# Recognition of an arsenate reductase by a minibinder

The target is an arsenate reductase from Alcaligenaceae, or possibly one domain of it. Its site consisted of β-strands and adjoining loops, with hydrophobic side chains lying among charged ones. All structures and outcomes described here were computed, and none came from an experiment.

Target sequence: MQISLYTLPNCEASKLTREAFLRAGIQFSERSAADQSPLEAPVVSTIVDRRIVAWRGHRADMIELLHALVSEGPVPAHGLSDLEEARHAVLTRHQALVQVEEHGAWPQSFLDECGDHALYRGSVVLDWLGY

Starting binder, 70 residues: SKEKLEKLLEKAKEKLEKFTDDAPEIMKKIKAVAEKDPKLVKKLEKVSKAPPEEAEKYFLQNIIPYVLLQ

A model of the two together, with the target as the first chain:
């Protein structure tokens, strides 16, 4: 899995994210911008299950889920039949919204209530759906 | 020129499709920005010359953050 970390110098959020990646042992490629960049930093980006997974800023919650993906591997959509495995799995935003739609619920309502995130723990999706 | 840009955009699309199903959405953003931003055109020129195994990394580091999260 190629994980990209975009940073700015003298940026506390960039430093916190780099340190968290190093502490977790997450392999990544860093690109540090010069003094001025049109992008806010940090930006994390990768490909999971052929979907872009990306976020801006220091997100300890997303870093924890990314660490779980690196350690356990991504779960293909509809790949798990065991409810306990599904609860512990890490889903991409796309996979989560597919699950919401397949259960006849509204993706925008899910995003409004659970937050619009790059990654979700399966339990968040299942609990929201009423499982 | 427009012809040069269209060739760069076609090449970028081909490379994106190899690693992401989000390629159509990303290409819409790339096209919109590239019409107005010569820095992105330079990035597209660079990625057009990247070997296949390096192109994904270059997109993730230099193009996707530039167009997706703005």
């Amino acid at each position: 899995m190629q994980i990209s970390l975009y940073t700015l110098p003298n940026c506390e959020a960039s430093k916190l994210t780099r340190e968290a990646f190093l502490r977790a042992g997450i392999q990544f490629s860093e690109r540090s911008a010069a003094d001025q960049s049109p992008l806010e930093a940090p930006v994390v980006s990768t490909i999971v299950d052929r979907r872009i997974v990306a976020w801006r800023g220091h997100r300890a919650d997303m870093i924890e889920l990314l660490h779980a993906l690196v350690s356990e591997g991504p779960v293909p959509a509809h790949g798990l039949s065991d409810l306990e495995e599904a609860r512990h799995a890490v889903l991409t935003r796309h996979q989560a919204l597919v699950q919401v739609e397949e259960h006849g619920a509204w993706p925008q309502s899910f995003l409004d209530e659970c937050g619009d995130h790059a990654l979700y723990r399966g339990s968040v999706v299942l609990d929201w759906l009423g499982y | 020129s427009k012809e040069k840009l269209e060739k760069l955009l076609e090449k970028a699309k081909e490379k994106l499709e190899k690693f992401t199903d989000d390629a159509p959405e990303i290409m819409k953003k790339i096209k919109a920005v590239a019409e107005k931003d010569p820095k992105l055109v330079k990035k597209l020129e660079k990625v057009s010359k990247a070997p296949p195994e390096e192109a994904e990394k270059y997109f993730l580091q230099n193009i996707i953050p530039y167009v997706l999260l703005q």

The binder's first loop lay against target R50, R51 and I52, while its fourth helix crossed target S4, V43 and S45 to I47. Each variant was made from the baseline, the best design up to that point, and compared with it.

## D21E

Binder D21 formed a salt bridge and a backbone hydrogen bond with target R50. The binder with D21E was predicted to be comparable to the baseline, which was retained. Glutamate kept both bonds and reached target R51, suggesting that either acid suited this basic patch.

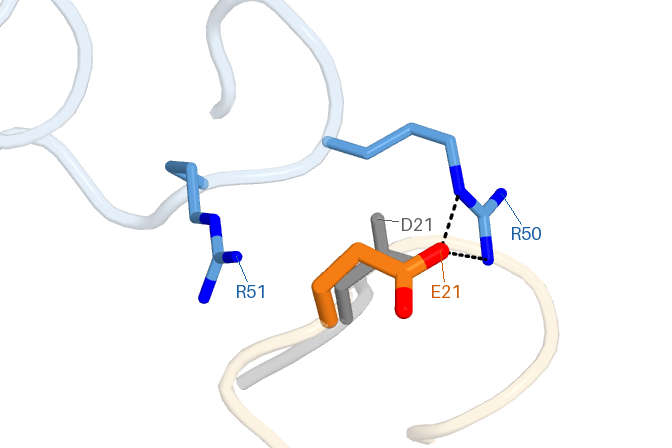
D21E beside target R50 and R51, with the old side chain gray, the new one orange and target residues blue, as in all close-ups. These views use one predicted model apiece and draw its polar contacts as dashes; only those that persist from model to model count as bonds in the text.

## L60Y

Binder L60 rested against target S45, T46 and I47 and hydrogen-bonded through backbone to S4 and S45. L60Y appeared to leave predicted affinity far lower. Tyrosine spread onto target Q2 and I3, so lost contact did not explain the result; its bulkier, more polar ring may have fitted poorly.

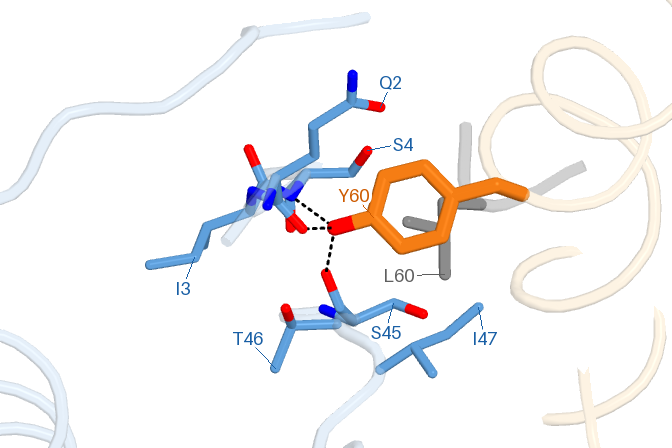
L60Y with target Q2, I3, S4 and S45 to I47.

## T20E

Binder T20, in the loop, hydrogen-bonded to the backbone of target R50. Modelling suggested that T20E greatly hindered recognition. The variant could not be placed reliably on the target, so any explanation was tentative, but charge may have been unwelcome near target I47 and I52.

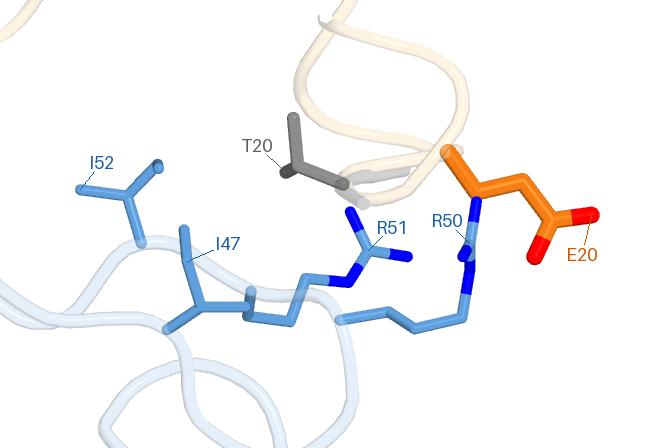
T20E overlaid on the earlier design's pose, with target I47 and R50 to I52.

## F19I and L69V

Binder F19 touched target I47, and binder L69 lay against target V43, W55 and R56. The F19I/L69V variant performed better in prediction and became the baseline. Isoleucine kept the I47 contact, valine only grazed the target, and binder T20 and E56 gained contact with target I52 and I47, respectively. Smaller side chains may have let the binder settle, though neither mutation was tested alone.

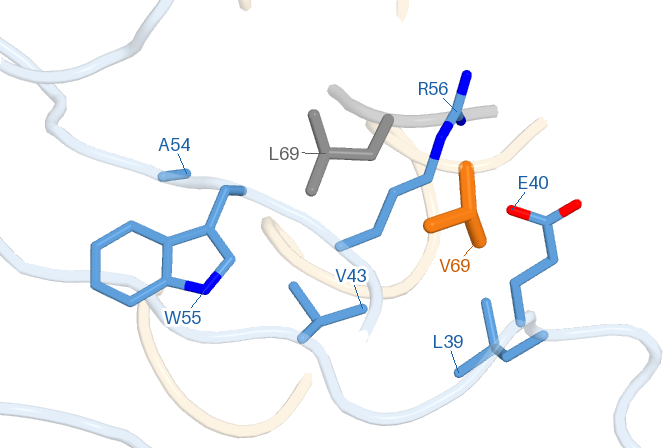
L69V with target L39, E40, V43 and A54 to R56.

## P65V

Binder P65 nestled against target Y6 and V43. Predicted affinity went down with P65V. Valine touched the same residues, but binder L60 lost its hydrogen bond to target S4. Proline may have shaped the fourth helix in a way that valine could not.

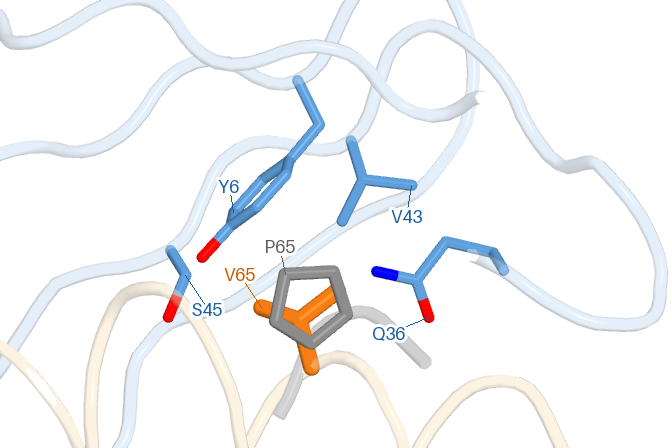
P65V with target Y6, Q36, V43 and S45.

## T20R and D22Y

Binder T20 touched target I52 and bonded to the R50 backbone; binder D22 paired with target R51 and bonded to the I52 backbone. With T20R and D22Y, the complex was expected to form far less readily. The new arginine sat near the like charge of target R50, the R51 salt bridge vanished, and binder E17 and K18 lost their backbone bonds to R50. Both mutations made the loop less acidic opposite a basic patch, a plausible shared cause.

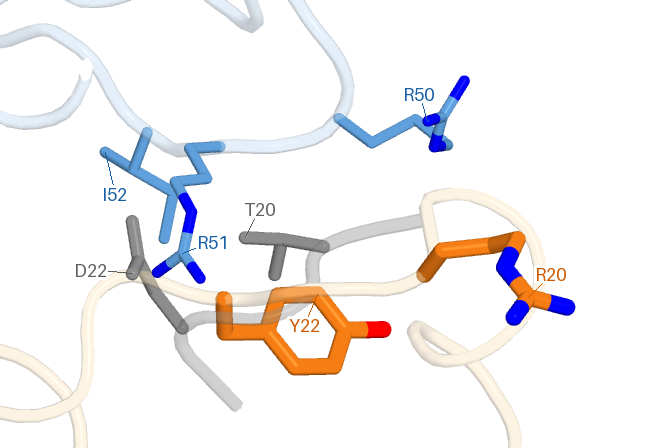
T20R and D22Y with target R50, R51 and I52.

## D22N and L60N

Binder D22 supplied the salt bridge to target R51, while binder L60 covered target Q2 and S45 to I47. The binder with D22N and L60N was predicted to be weaker than the baseline. N22 kept the hydrogen bond to target I52 but lacked the charge, and N60 gave up the S45 to I47 stretch. Either loss could have been responsible.

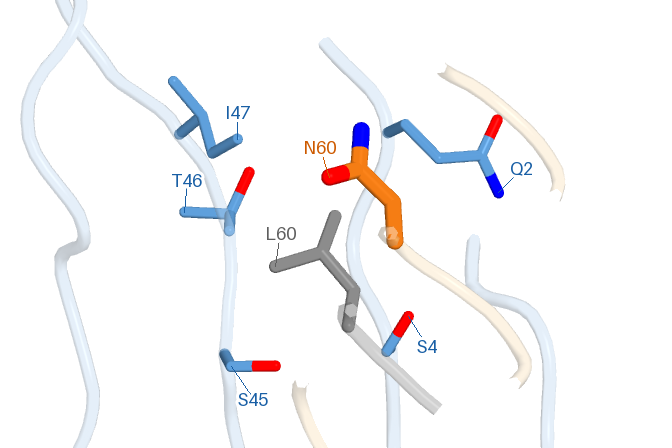
L60N with target Q2, S4 and S45 to I47.

## L60K and I64M

Binder L60 lay across the target strands, and binder I64 brushed target S45 and I52. Together, L60K and I64M seemed to leave computed affinity far lower. Methionine leaned on I52, but lysine kept only I47 among leucine's partners, hydrogen-bonding to target Y6 instead. Burying a charge there was probably costly, although methionine could also have contributed.

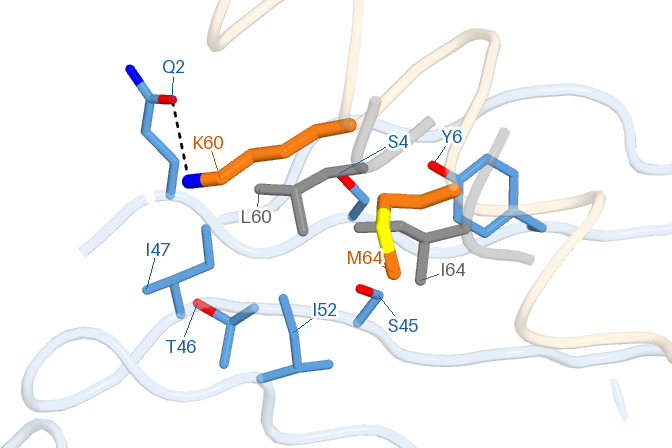
L60K and I64M with target Q2, S4, Y6, S45 to I47 and I52.

## K39I

Binder K39, in the third helix, had no persistent contact with the target. The model suggested that K39I left recognition essentially unchanged, and the baseline stood. Isoleucine found no steady partner either, consistent with a peripheral position in this pose.

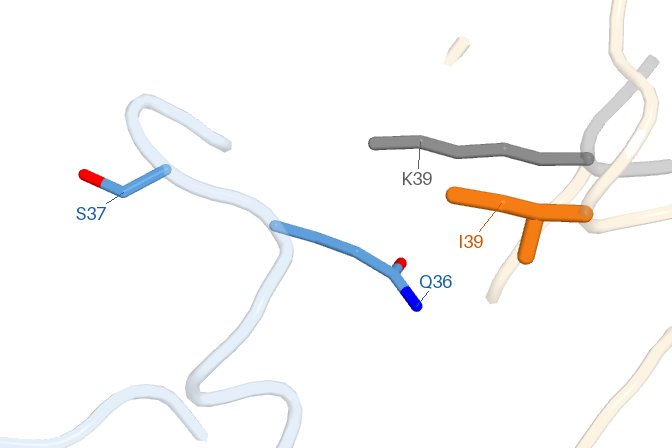
K39I near target Q36 and S37.

## T20L

Binder T20 still bonded to the backbone of target R50 and touched I52. The T20L variant outperformed the baseline in prediction and replaced it. Leucine gave up the hydrogen bond but packed against target I47, R51 and I52. Covering this nonpolar surface apparently outweighed both that loss and the loss of binder D22's salt bridge to R51.

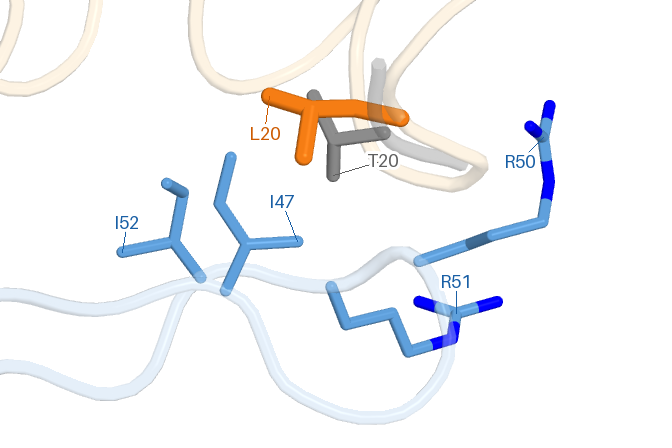
T20L with target I47 and R50 to I52.

## L68R

Binder L68 lay against target V43 and made a backbone hydrogen bond with target R56. Predicted affinity fell sharply with L68R. Arginine lost both interactions and turned to target P38. A positive side chain was probably a poor match for a hydrophobic spot beside another arginine.

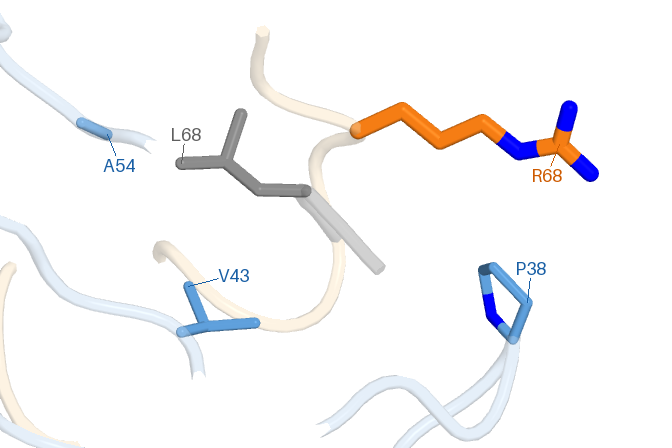
L68R with target P38, V43 and A54.

## I64M

Binder I64 sat against target I52. With I64M alone, the complex was predicted to form much less readily. Methionine still touched I52, but hydrogen bonds from binder D22 to target I52 and from binder L60 to target S4 disappeared. The compact, branched isoleucine may have seated the helix better, and methionine might also explain the earlier L60K/I64M result.

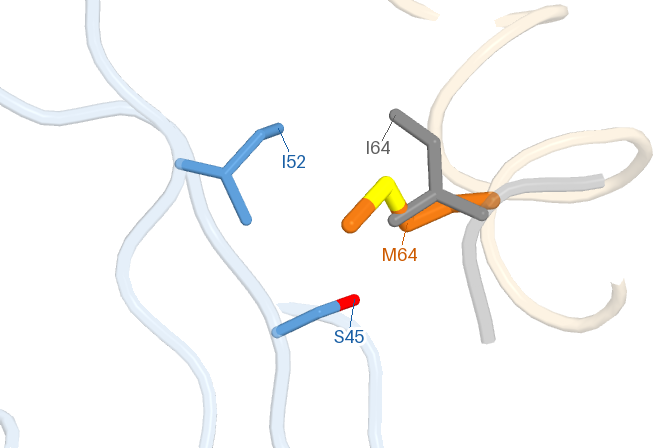
I64M with target S45 and I52.

## K57E and V69S

Binder K57 skimmed target Q2, and binder V69 contacted target Y6, L39 and V43. The binder with K57E and V69S was predicted to be stronger and became the baseline. Glutamate remained marginal, whereas serine touched target Y6 and P38 and formed backbone-to-backbone hydrogen bonds with L39 and E40. Its small size may have allowed this close approach, but the two mutations were not separated.

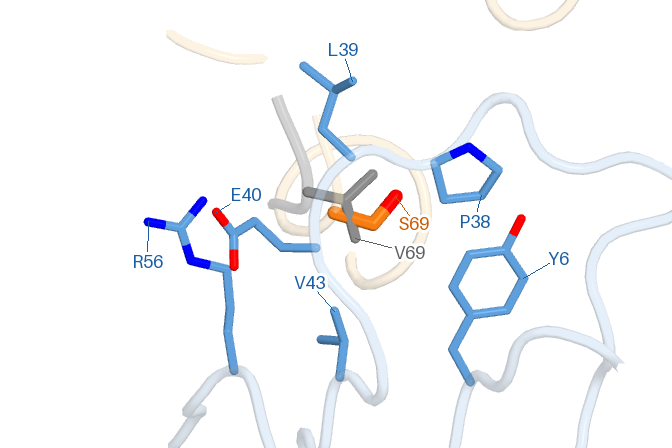
V69S with target Y6, P38 to E40, V43 and R56.

## I19Y and D22W

Binder I19 lightly touched target I47 and R50; binder D22 rested on target R51 and bonded to the I52 backbone. It appeared that I19Y and D22W left modelled affinity far lower. Tyrosine added little, and tryptophan made no lasting contact. Losing aspartate's hold was a plausible cause, though tyrosine could not be excluded.

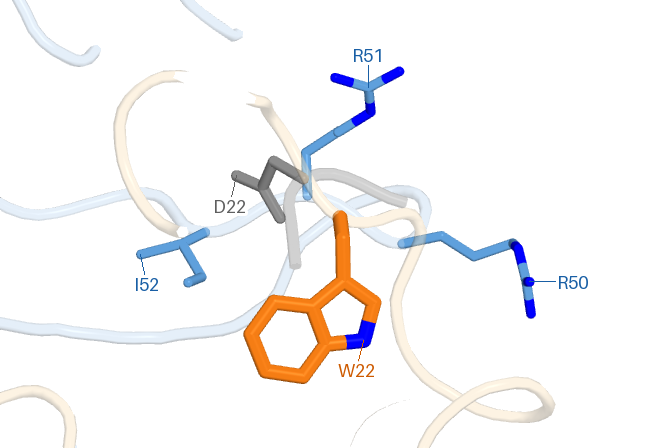
D22W with target R50, R51 and I52.

## I26K and S69N

Binder I26, in the second helix, contacted target I52, while binder S69 bonded to the backbone of target L39 and E40. The model indicated that I26K and S69N severely hindered recognition. Lysine brought charge near the hydrophobic I52, and asparagine lost the backbone bonds. Either could have accounted for the decline.

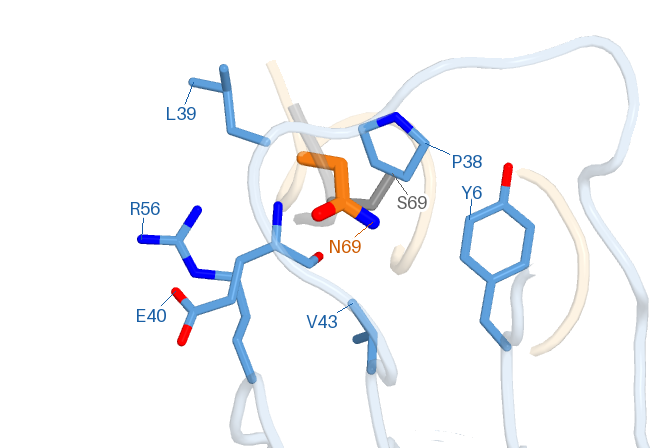
S69N with target Y6, P38 to E40, V43 and R56.

## N62R and S69L

Binder N62 only just reached target R31, and binder S69 held the target loop at P38 to E40. The N62R/S69L variant performed far worse than the baseline in prediction. Arginine approached the like charge of R31, while leucine traded the backbone bonds for packing against target A33, Q36 and V43. Repulsion and added bulk may both have mattered.

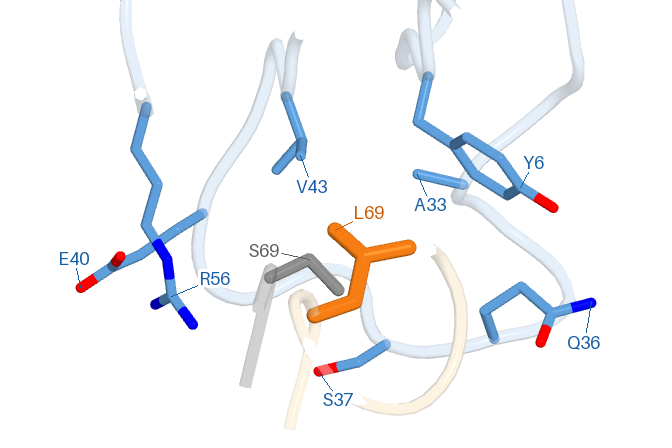
S69L with target Y6, A33, Q36, S37, E40, V43 and R56.

## L20K

Binder L20 covered target I47, R51 and I52. Predicted affinity dropped steeply with L20K. Lysine left that surface and lay beside the positive target R50. Since glutamate and arginine had also appeared in much poorer variants, this position seemed to disfavor charge of either sign.

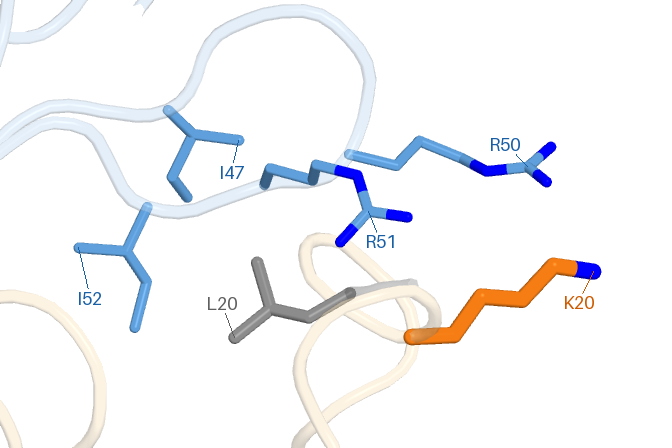
L20K with target I47 and R50 to I52.

## The best design

The best design carried F19I, T20L, K57E and V69S, the last following L69V. It was predicted to bind far better than the starting binder, with a confidently modelled interface.

Final sequence: SKEKLEKLLEKAKEKLEKILDDAPEIMKKIKAVAEKDPKLVKKLEKVSKAPPEEAEEYFLQNIIPYVLSQ

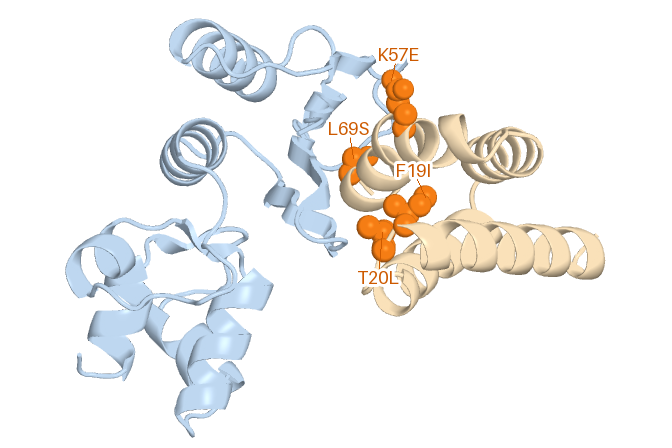
The final complex, with the target pale blue, the binder pale orange and side chains that differ from the start as orange spheres.

## What the target wanted

In the binder's loop, the predictions favored leucine at 20 over the nonpolar surface of target I47 and I52, and an acid at 21 facing target R50. Aspartate at 22 bonded to the target I52 backbone, and binder I26 covered that residue's side chain, although both were changed only alongside other mutations.

Along the fourth helix, the predictions favored leucine at 60 across the target strands, isoleucine at 64 against target I52, proline at 65 against target Y6 and V43, and leucine at 68 on V43. A small residue at 69, bonding to the backbone of target L39 and E40, accompanied the best result.

The predictions argued against charge on these hydrophobic patches, positive side chains near the target's arginines, and large aromatics at binder positions 22 and 60. Even conservative replacements at 64 and 65 were disfavored, and a broader footprint alone did not ensure better predicted binding.